# Mutating a minibinder against an Embleya anti-sigma factor antagonist

A histidine sits on a helix in the binding site of the target, an anti-sigma factor antagonist from Embleya, with leucines, a serine and a threonine nearby. The binder is a helical minibinder of 92 residues. All structures and binding effects here are computed rather than measured, and may be mistaken.

Target sequence: MSSRRPHTRRPAPAATARRPGRRHRETATHLRVRVTPYGDRLLVRVSGEIDIDSAPLLRSALDTALDHGAPRVDVDMRGVTFCDSTALHVLLRARTKAAQSRVGLALAPGDRVRRILAITNTAHLFAPLAVPLRP

Starting binder: PSVFAQLSPRQQREVRRALEELREIAASPISPEVRAEVRESIDFIEAMFASDDGREYTDDDLEIMINLVYYITLDLKQEAEITRELLRRMFR

Computed backbone of the complex, before any changes:
Amino acid sequence: MSSRRPHTRRPAPAATARRPGRRHRETATHLRVRVTPYGDRLLVRVSGEIDIDSAPLLRSALDTALDHGAPRVDVDMRGVTFCDSTALHVLLRARTKAAQSRVGLALAPGDRVRRILAITNTAHLFAPLAVPLRP
Amino acid sequence: PSVFAQLSPRQQREVRRALEELREIAASPISPEVRAEVRESIDFIEAMFASDDGREYTDDDLEIMINLVYYITLDLKQEAEITRELLRRMFR
Repeated sequence: MSSRRPHTRRPAPAATARRPGRRHRETATHLRVRVTPYGDRLLVRVSGEIDIDSAPLLRSALDTALDHGAPRVDVDMRGVTFCDSTALHVLLRARTKAAQSRVGLALAPGDRVRRILAITNTAHLFAPLAVPLRP
Repeated sequence: PSVFAQLSPRQQREVRRALEELREIAASPISPEVRAEVRESIDFIEAMFASDDGREYTDDDLEIMINLVYYITLDLKQEAEITRELLRRMFR
């Protein structure tokens, strides 16, 4: 096993190259995740930026929602303004956990997440969340 | 051609190496939950790169896929190490 992916370290999320520590104090400055009851479901609303620094916040929120006991968790990501591969990784993990816990998981990806799903040909893995038209 | 066939030789080696690492982790003393996650990730990575939908992917698209493999593998390696360390402490 190699110690690292030597020259395939493309600019990962710019967190390591461009941010002299400002994101660390604010664990959720660029990402907000709100979980609210909605009938017999939970609605997880996600807004802001998903990258290597913020992905743990999303993962933790989804894990908590999936462990809540509700039969379904709906995830609304239409407020995401930036995401990279870490977003899809978190969603794939959530899908596996939902299946193991027999919890329904539905997703409204929005433009940014939908692009990553299309590139990776993974949109079919996520049940669509019907969302109201914009007010 | 398949998504794998469109990768550069370096990228192909990277995917193979990641799958090899994940298979080693799946065979190691880890919790059933982590093992299931590792196996699911292997299946996902294999399916993504075996896919052949007639589409020609750009270099940027392929790099997104390679970065996804990197993050999945890194996360699972860390999770497996935590589990193995906990098991060692329980069975000193």

In the starting model, the binder's third helix makes most of the interface. Its D61, I64 and M65 gather around target I119, its L68, I72 and D75 meet the histidine, H89, and its Y71 lies against target I52 and T86. From the second helix, binder F44 and M48 reach target L92, T120 and T122. Salt bridges join binder E37 and E79 to target R93, and binder D75 to target R59. Each mutation is made in the binder, on the best design so far.

1. Here I64M lowers predicted binding, so I64 stays. The isoleucine, on helix 3, rests against target I116 and I119 and has a backbone hydrogen bond to target S85. Methionine touches the same residues, but the binder moves and the hydrogen bond disappears. A longer, more flexible side chain may seat the helix less well than a compact, branched one.

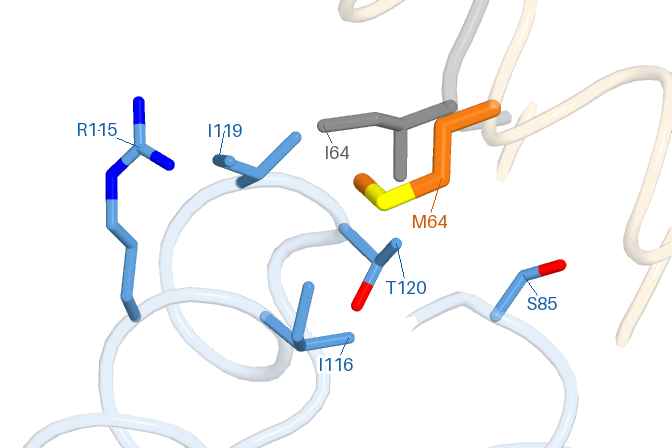
Binder mutation I64M, with the old side chain in gray, the new one in orange and target S85, R115, I116, I119 and T120 in blue. Throughout, dashed lines are the polar contacts of just the one model drawn; the discussion ignores those that don't recur across predictions.

2. With Y71L, binding is expected to increase relative to the starting design. Tyrosine on helix 3 lies against target I52 and T86, whereas leucine, in an adjusted pose, keeps T86 and trades I52 for S85 and H89. The smaller nonpolar side chain probably fits more closely against this target helix. Y71L is carried forward.

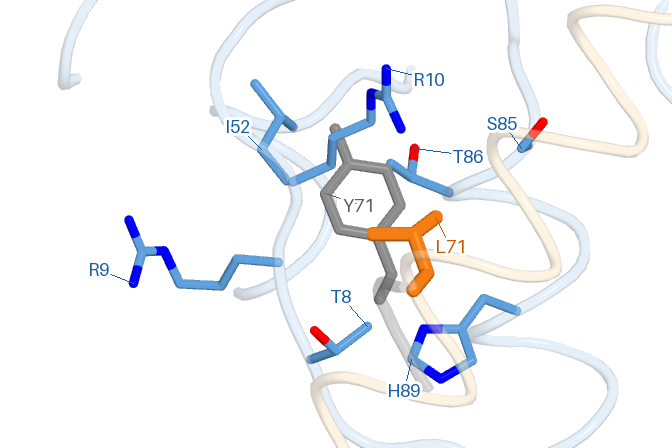
Y71L, shown with target residues including I52, S85, T86 and H89.

3. Swap in S41L and the modelled binding ends up much weaker. Neither serine nor leucine at this helix 2 position holds a lasting contact with the target, although the binder changes position. Direct contacts do not explain the loss, and S41 stays.

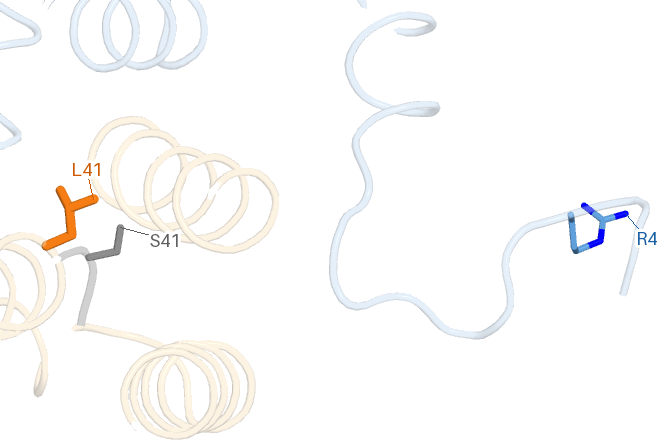
S41L, shown with target R4.

4. The predicted effect of D75H is that binding gets much weaker. In the best design so far, this helix 3 aspartate lies against target H89. Histidine keeps that contact and adds target R93 as the pose changes. Removing a negative charge near an arginine may cost more than the extra packing returns. D75 is retained.

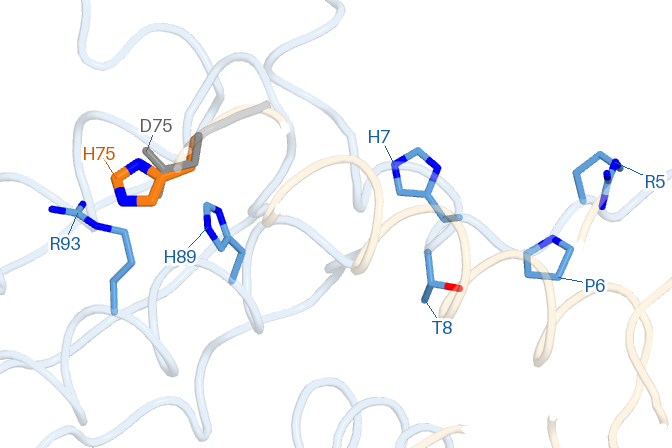
D75H, with target H89, R93 and the stretch from R5 to T8.

5. Here L68P sharply lowers predicted binding. Leucine sits in the middle of helix 3 against target L88, H89 and L92. The mutant cannot be placed reliably on the target, so its contacts are unknown. Proline lacks the backbone amide hydrogen that a helix uses, and it plausibly distorts helix 3 while also removing nonpolar surface. L68 stays.

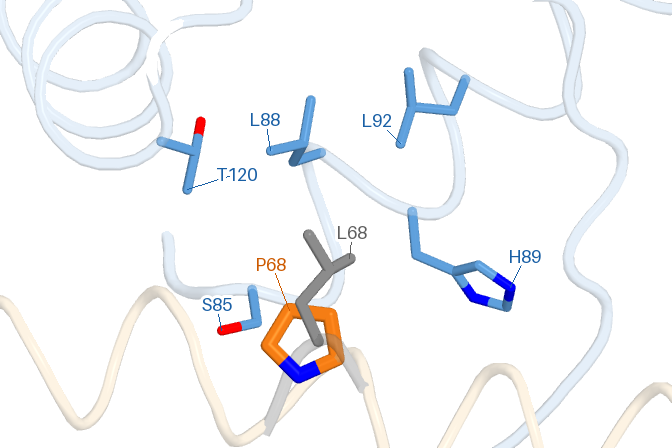
L68P laid onto the earlier design's pose, with target S85, L88, H89, L92 and T120.

6. For the F44Y mutant, binding is expected to fall far below that of the best design so far. Phenylalanine on helix 2 touches target L92 and T122, but tyrosine keeps only T122. The binder shifts, and its D61 gains a salt bridge to target R115 that does not rescue it. The added hydroxyl may be too polar or take up too much room here. The mutation is dropped.

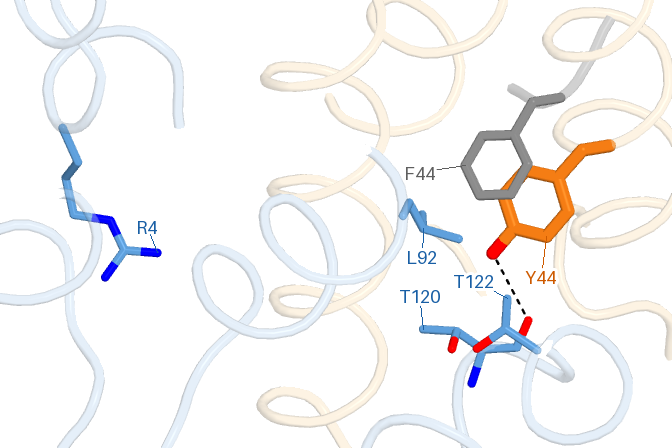
F44Y, shown with target R4, L92, T120 and T122.

7. Swap in L68F and the design is predicted to end up a far weaker binder. The ring keeps leucine's contacts with target L88 and L92 but exchanges H89 for S85. As the pose moves, binder L71 also loses target H89, while binder D61 pairs with target R115. Nonpolar character alone seems insufficient, since the ring may push the helix out of its fit around the histidine. Leucine is kept.

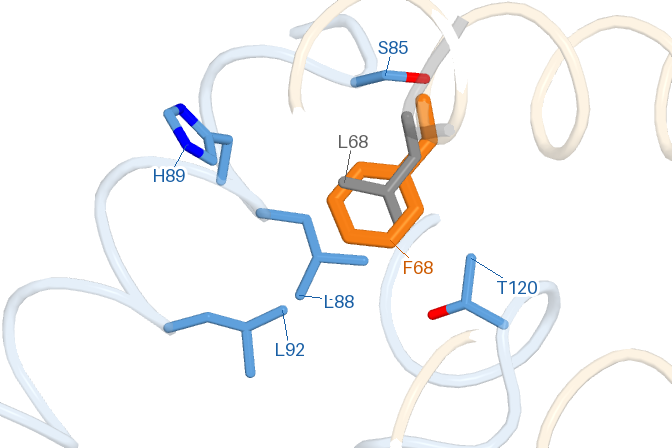
L68F, shown with target S85, L88, H89, L92 and T120.

8. The expected effect of E37M is that binding gets neither stronger nor weaker. In the best design so far, this helix 2 glutamate no longer has its original salt bridge or any other stable target partner. Methionine only grazes target T96 and Q100 in a shifted pose, so little appears to be lost or gained. E37 stays.

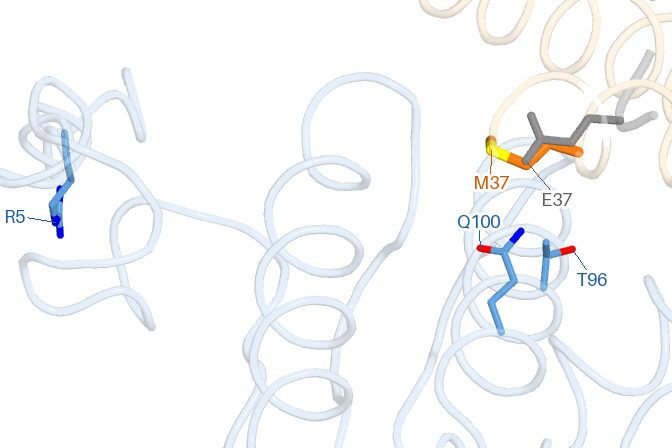
E37M, shown with target R5, T96 and Q100.

9. Here F44I raises predicted binding. Where phenylalanine meets target L92 and T122, isoleucine settles against target L125, and the repositioned binder brings its E37 onto target T96. Taken with the tyrosine mutant, this suggests that a smaller aliphatic side chain lets helix 2 sit better than an aromatic ring does. F44I is carried forward alongside Y71L.

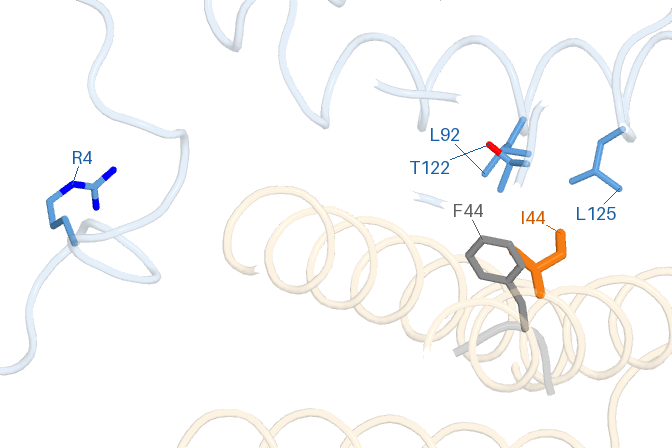
F44I, shown with target R4, L92, T122 and L125.

10. With E63D, binding is expected to stay level with the best design so far. The mutation shortens an acidic side chain on helix 3 while preserving its charge. Neither version engages the target consistently, which fits the unchanged outcome, and E63 remains.

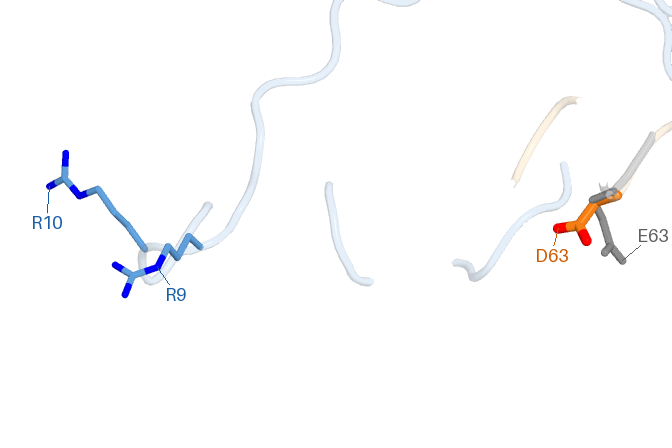
E63D, shown with target R9 and R10.

11. Swap in Y70M and the mutant is predicted to bind much like the best design so far. Tyrosine on helix 3 merely brushes R10 in a target loop, and methionine finds no regular partner. The ring apparently adds little to the interface. The design keeps Y70.

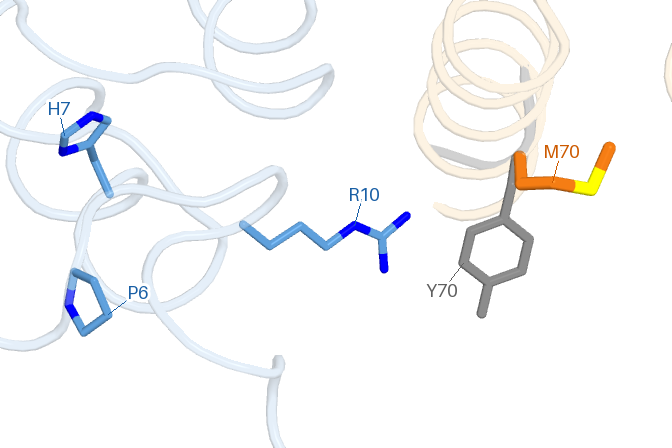
Y70M, shown with target P6, H7 and R10.

12. The predicted effect of L68Q is that binding gets much weaker. Glutamine retains target L88 and H89 but exchanges L92 for S85. Binder L71 loses its contact with target H89, and a new hydrogen bond from binder D75 to that histidine fails to compensate. A polar amide probably suits the neighbouring target leucines poorly. L68 stays, as all the replacements point to a need for both its shape and its nonpolar surface.

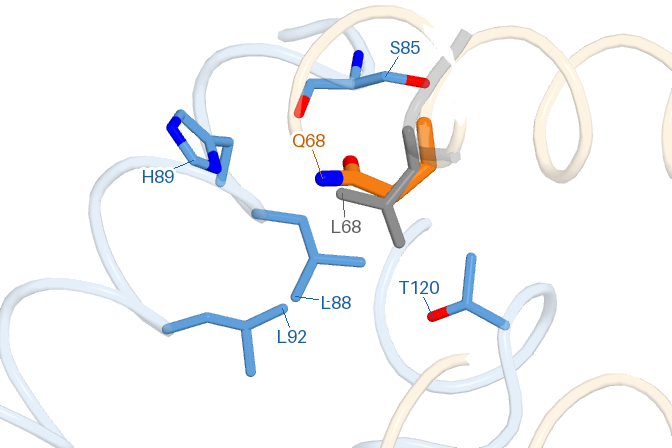
L68Q, shown with target S85, L88, H89, L92 and T120.

13. Here D61S keeps computed binding about steady. Aspartate, early in helix 3, now forms a salt bridge with target R115 and leans on target I119. Serine preserves only the I119 contact. The salt bridge therefore seems dispensable, perhaps because water competes for the charged groups. With no gain from the mutation, D61 remains.

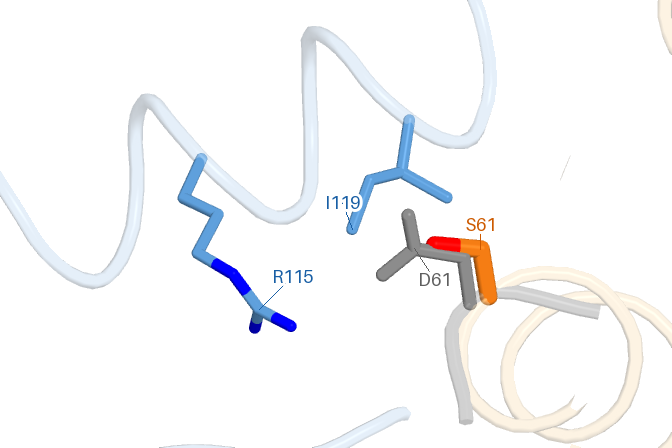
D61S, shown with target R115 and I119.

14. Once Q6R is introduced, binding is expected to remain about the same. This position lies in a binder loop, and neither glutamine nor arginine holds on to the target. Binder Y57 picks up a contact with target I119 elsewhere, without evident benefit. The mutation is not kept.

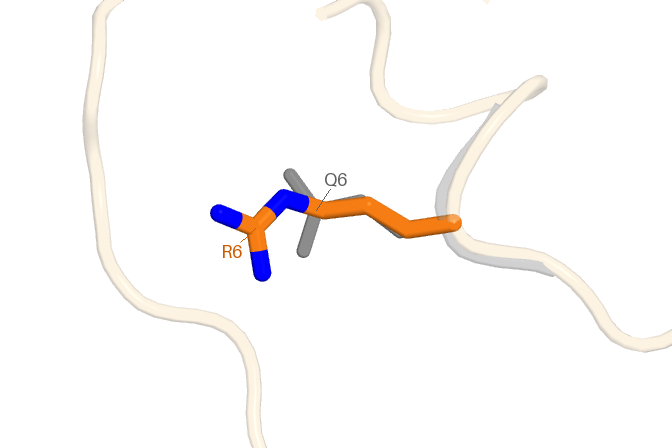
Q6R, with the old binder laid onto the new pose and no target residue near enough to draw.

15. Swap in I64R and predicted binding ends up far weaker. Arginine preserves the backbone hydrogen bond to target S85 but loses isoleucine's packing against target I119, while binder I72 gains a contact with target H89. A long, charged side chain is probably a poor match for this nonpolar spot, and the hydrogen bond alone appears insufficient. I64 stays.

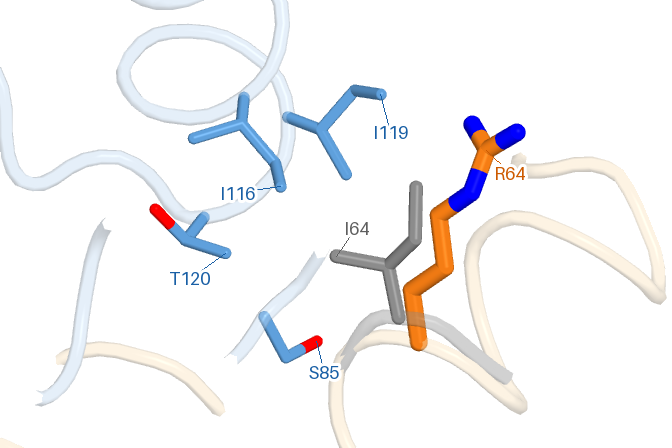
I64R, shown with target S85, I116, I119 and T120.

16. The expected effect of E63R is little change in binding. Like glutamate, arginine has no persistent contact with the target. Both shortening and charge reversal are tolerated, which suggests that position 63 contributes little to recognition. Glutamate is retained.

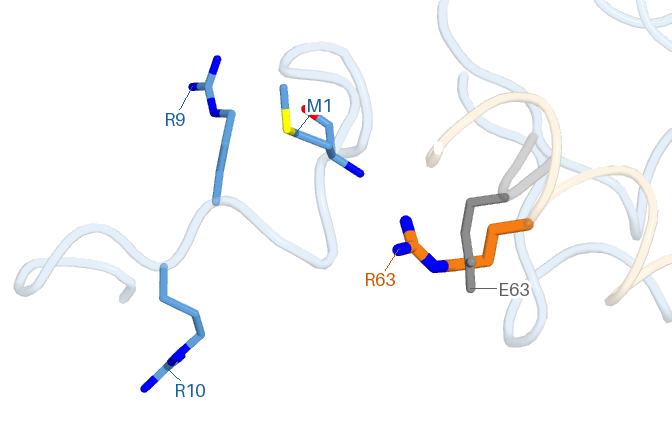
E63R, shown with target M1, R9 and R10.

17. Here I64W greatly lowers modelled binding. Tryptophan spreads over target D84, S85, L88, I116 and T120, giving up I119 and the backbone hydrogen bond to S85. Binder S51 gains a hydrogen bond to target N121 and binder M65 meets target T120, but binder L68 loses target L92. The bulky ring seems to add contacts at the expense of better-fitting ones. Isoleucine, more compact than any of its replacements, stays.

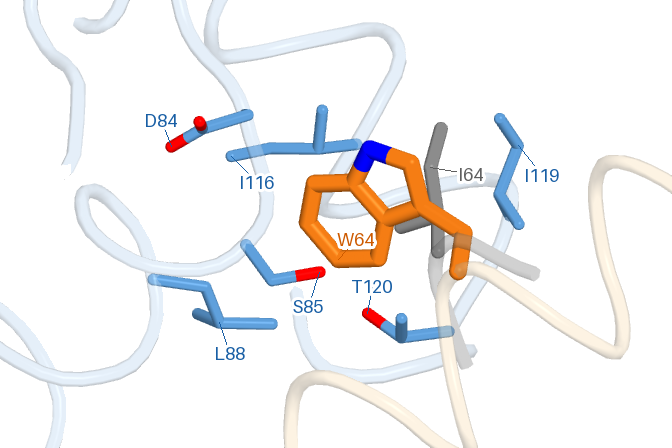
I64W, shown with target D84, S85, L88, I116, I119 and T120.

18. With L71G, binding is expected to drop steeply relative to the best design so far. Leucine covers target S85, T86 and H89, whereas glycine hardly reaches H89. The binder moves, and its I64 loses the backbone hydrogen bond to target S85. Removing the side chain probably leaves a gap and may loosen helix 3, so the advantage of leucine over tyrosine looks like a matter of fit rather than smallness. L71 is kept.

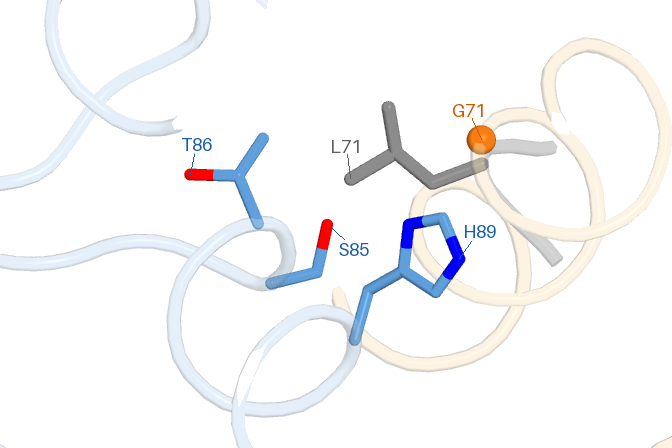
L71G, shown with target S85, T86 and H89.

The best design overall carries Y71L and F44I. It is predicted to bind far better than the starting design, and its interface is modelled with confidence.

Final binder: PSVFAQLSPRQQREVRRALEELREIAASPISPEVRAEVRESIDIIEAMFASDDGREYTDDDLEIMINLVYLITLDLKQEAEITRELLRRMFR

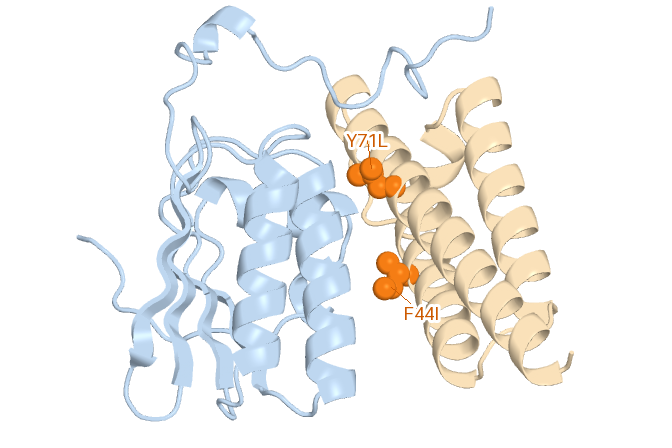
The whole final complex, with the target in pale blue, the binder in pale orange and the mutated side chains, I44 and L71, as orange spheres.

Against this target, the predictions favor medium-sized aliphatic side chains along an intact helix 3. Binder I64 rests on target I119 and makes a backbone hydrogen bond to S85, binder L68 fits against target L88, H89 and L92, and binder L71 covers target S85, T86 and H89. Helix 2 shows a similar preference, with isoleucine at position 44 reaching target L125.

Around this core, the models favor aspartate over histidine at binder position 75, which in the final design touches target H89 and forms a salt bridge with R93. Binder E14 and N67 also engage target R10, and binder E40 pairs with target R95, though no mutant tests these contacts. The substitutions tried at binder positions 6, 37, 61, 63 and 70 make little predicted difference.

The predictions argue against longer, bulkier or charged residues at binder position 64, against proline, an aromatic ring or a polar amide at 68, and against tyrosine or glycine at 71. They also disfavor aromatic rings at 44, especially tyrosine, and leucine in place of S41. At the core positions, a close aliphatic fit appears to matter more than touching additional target residues.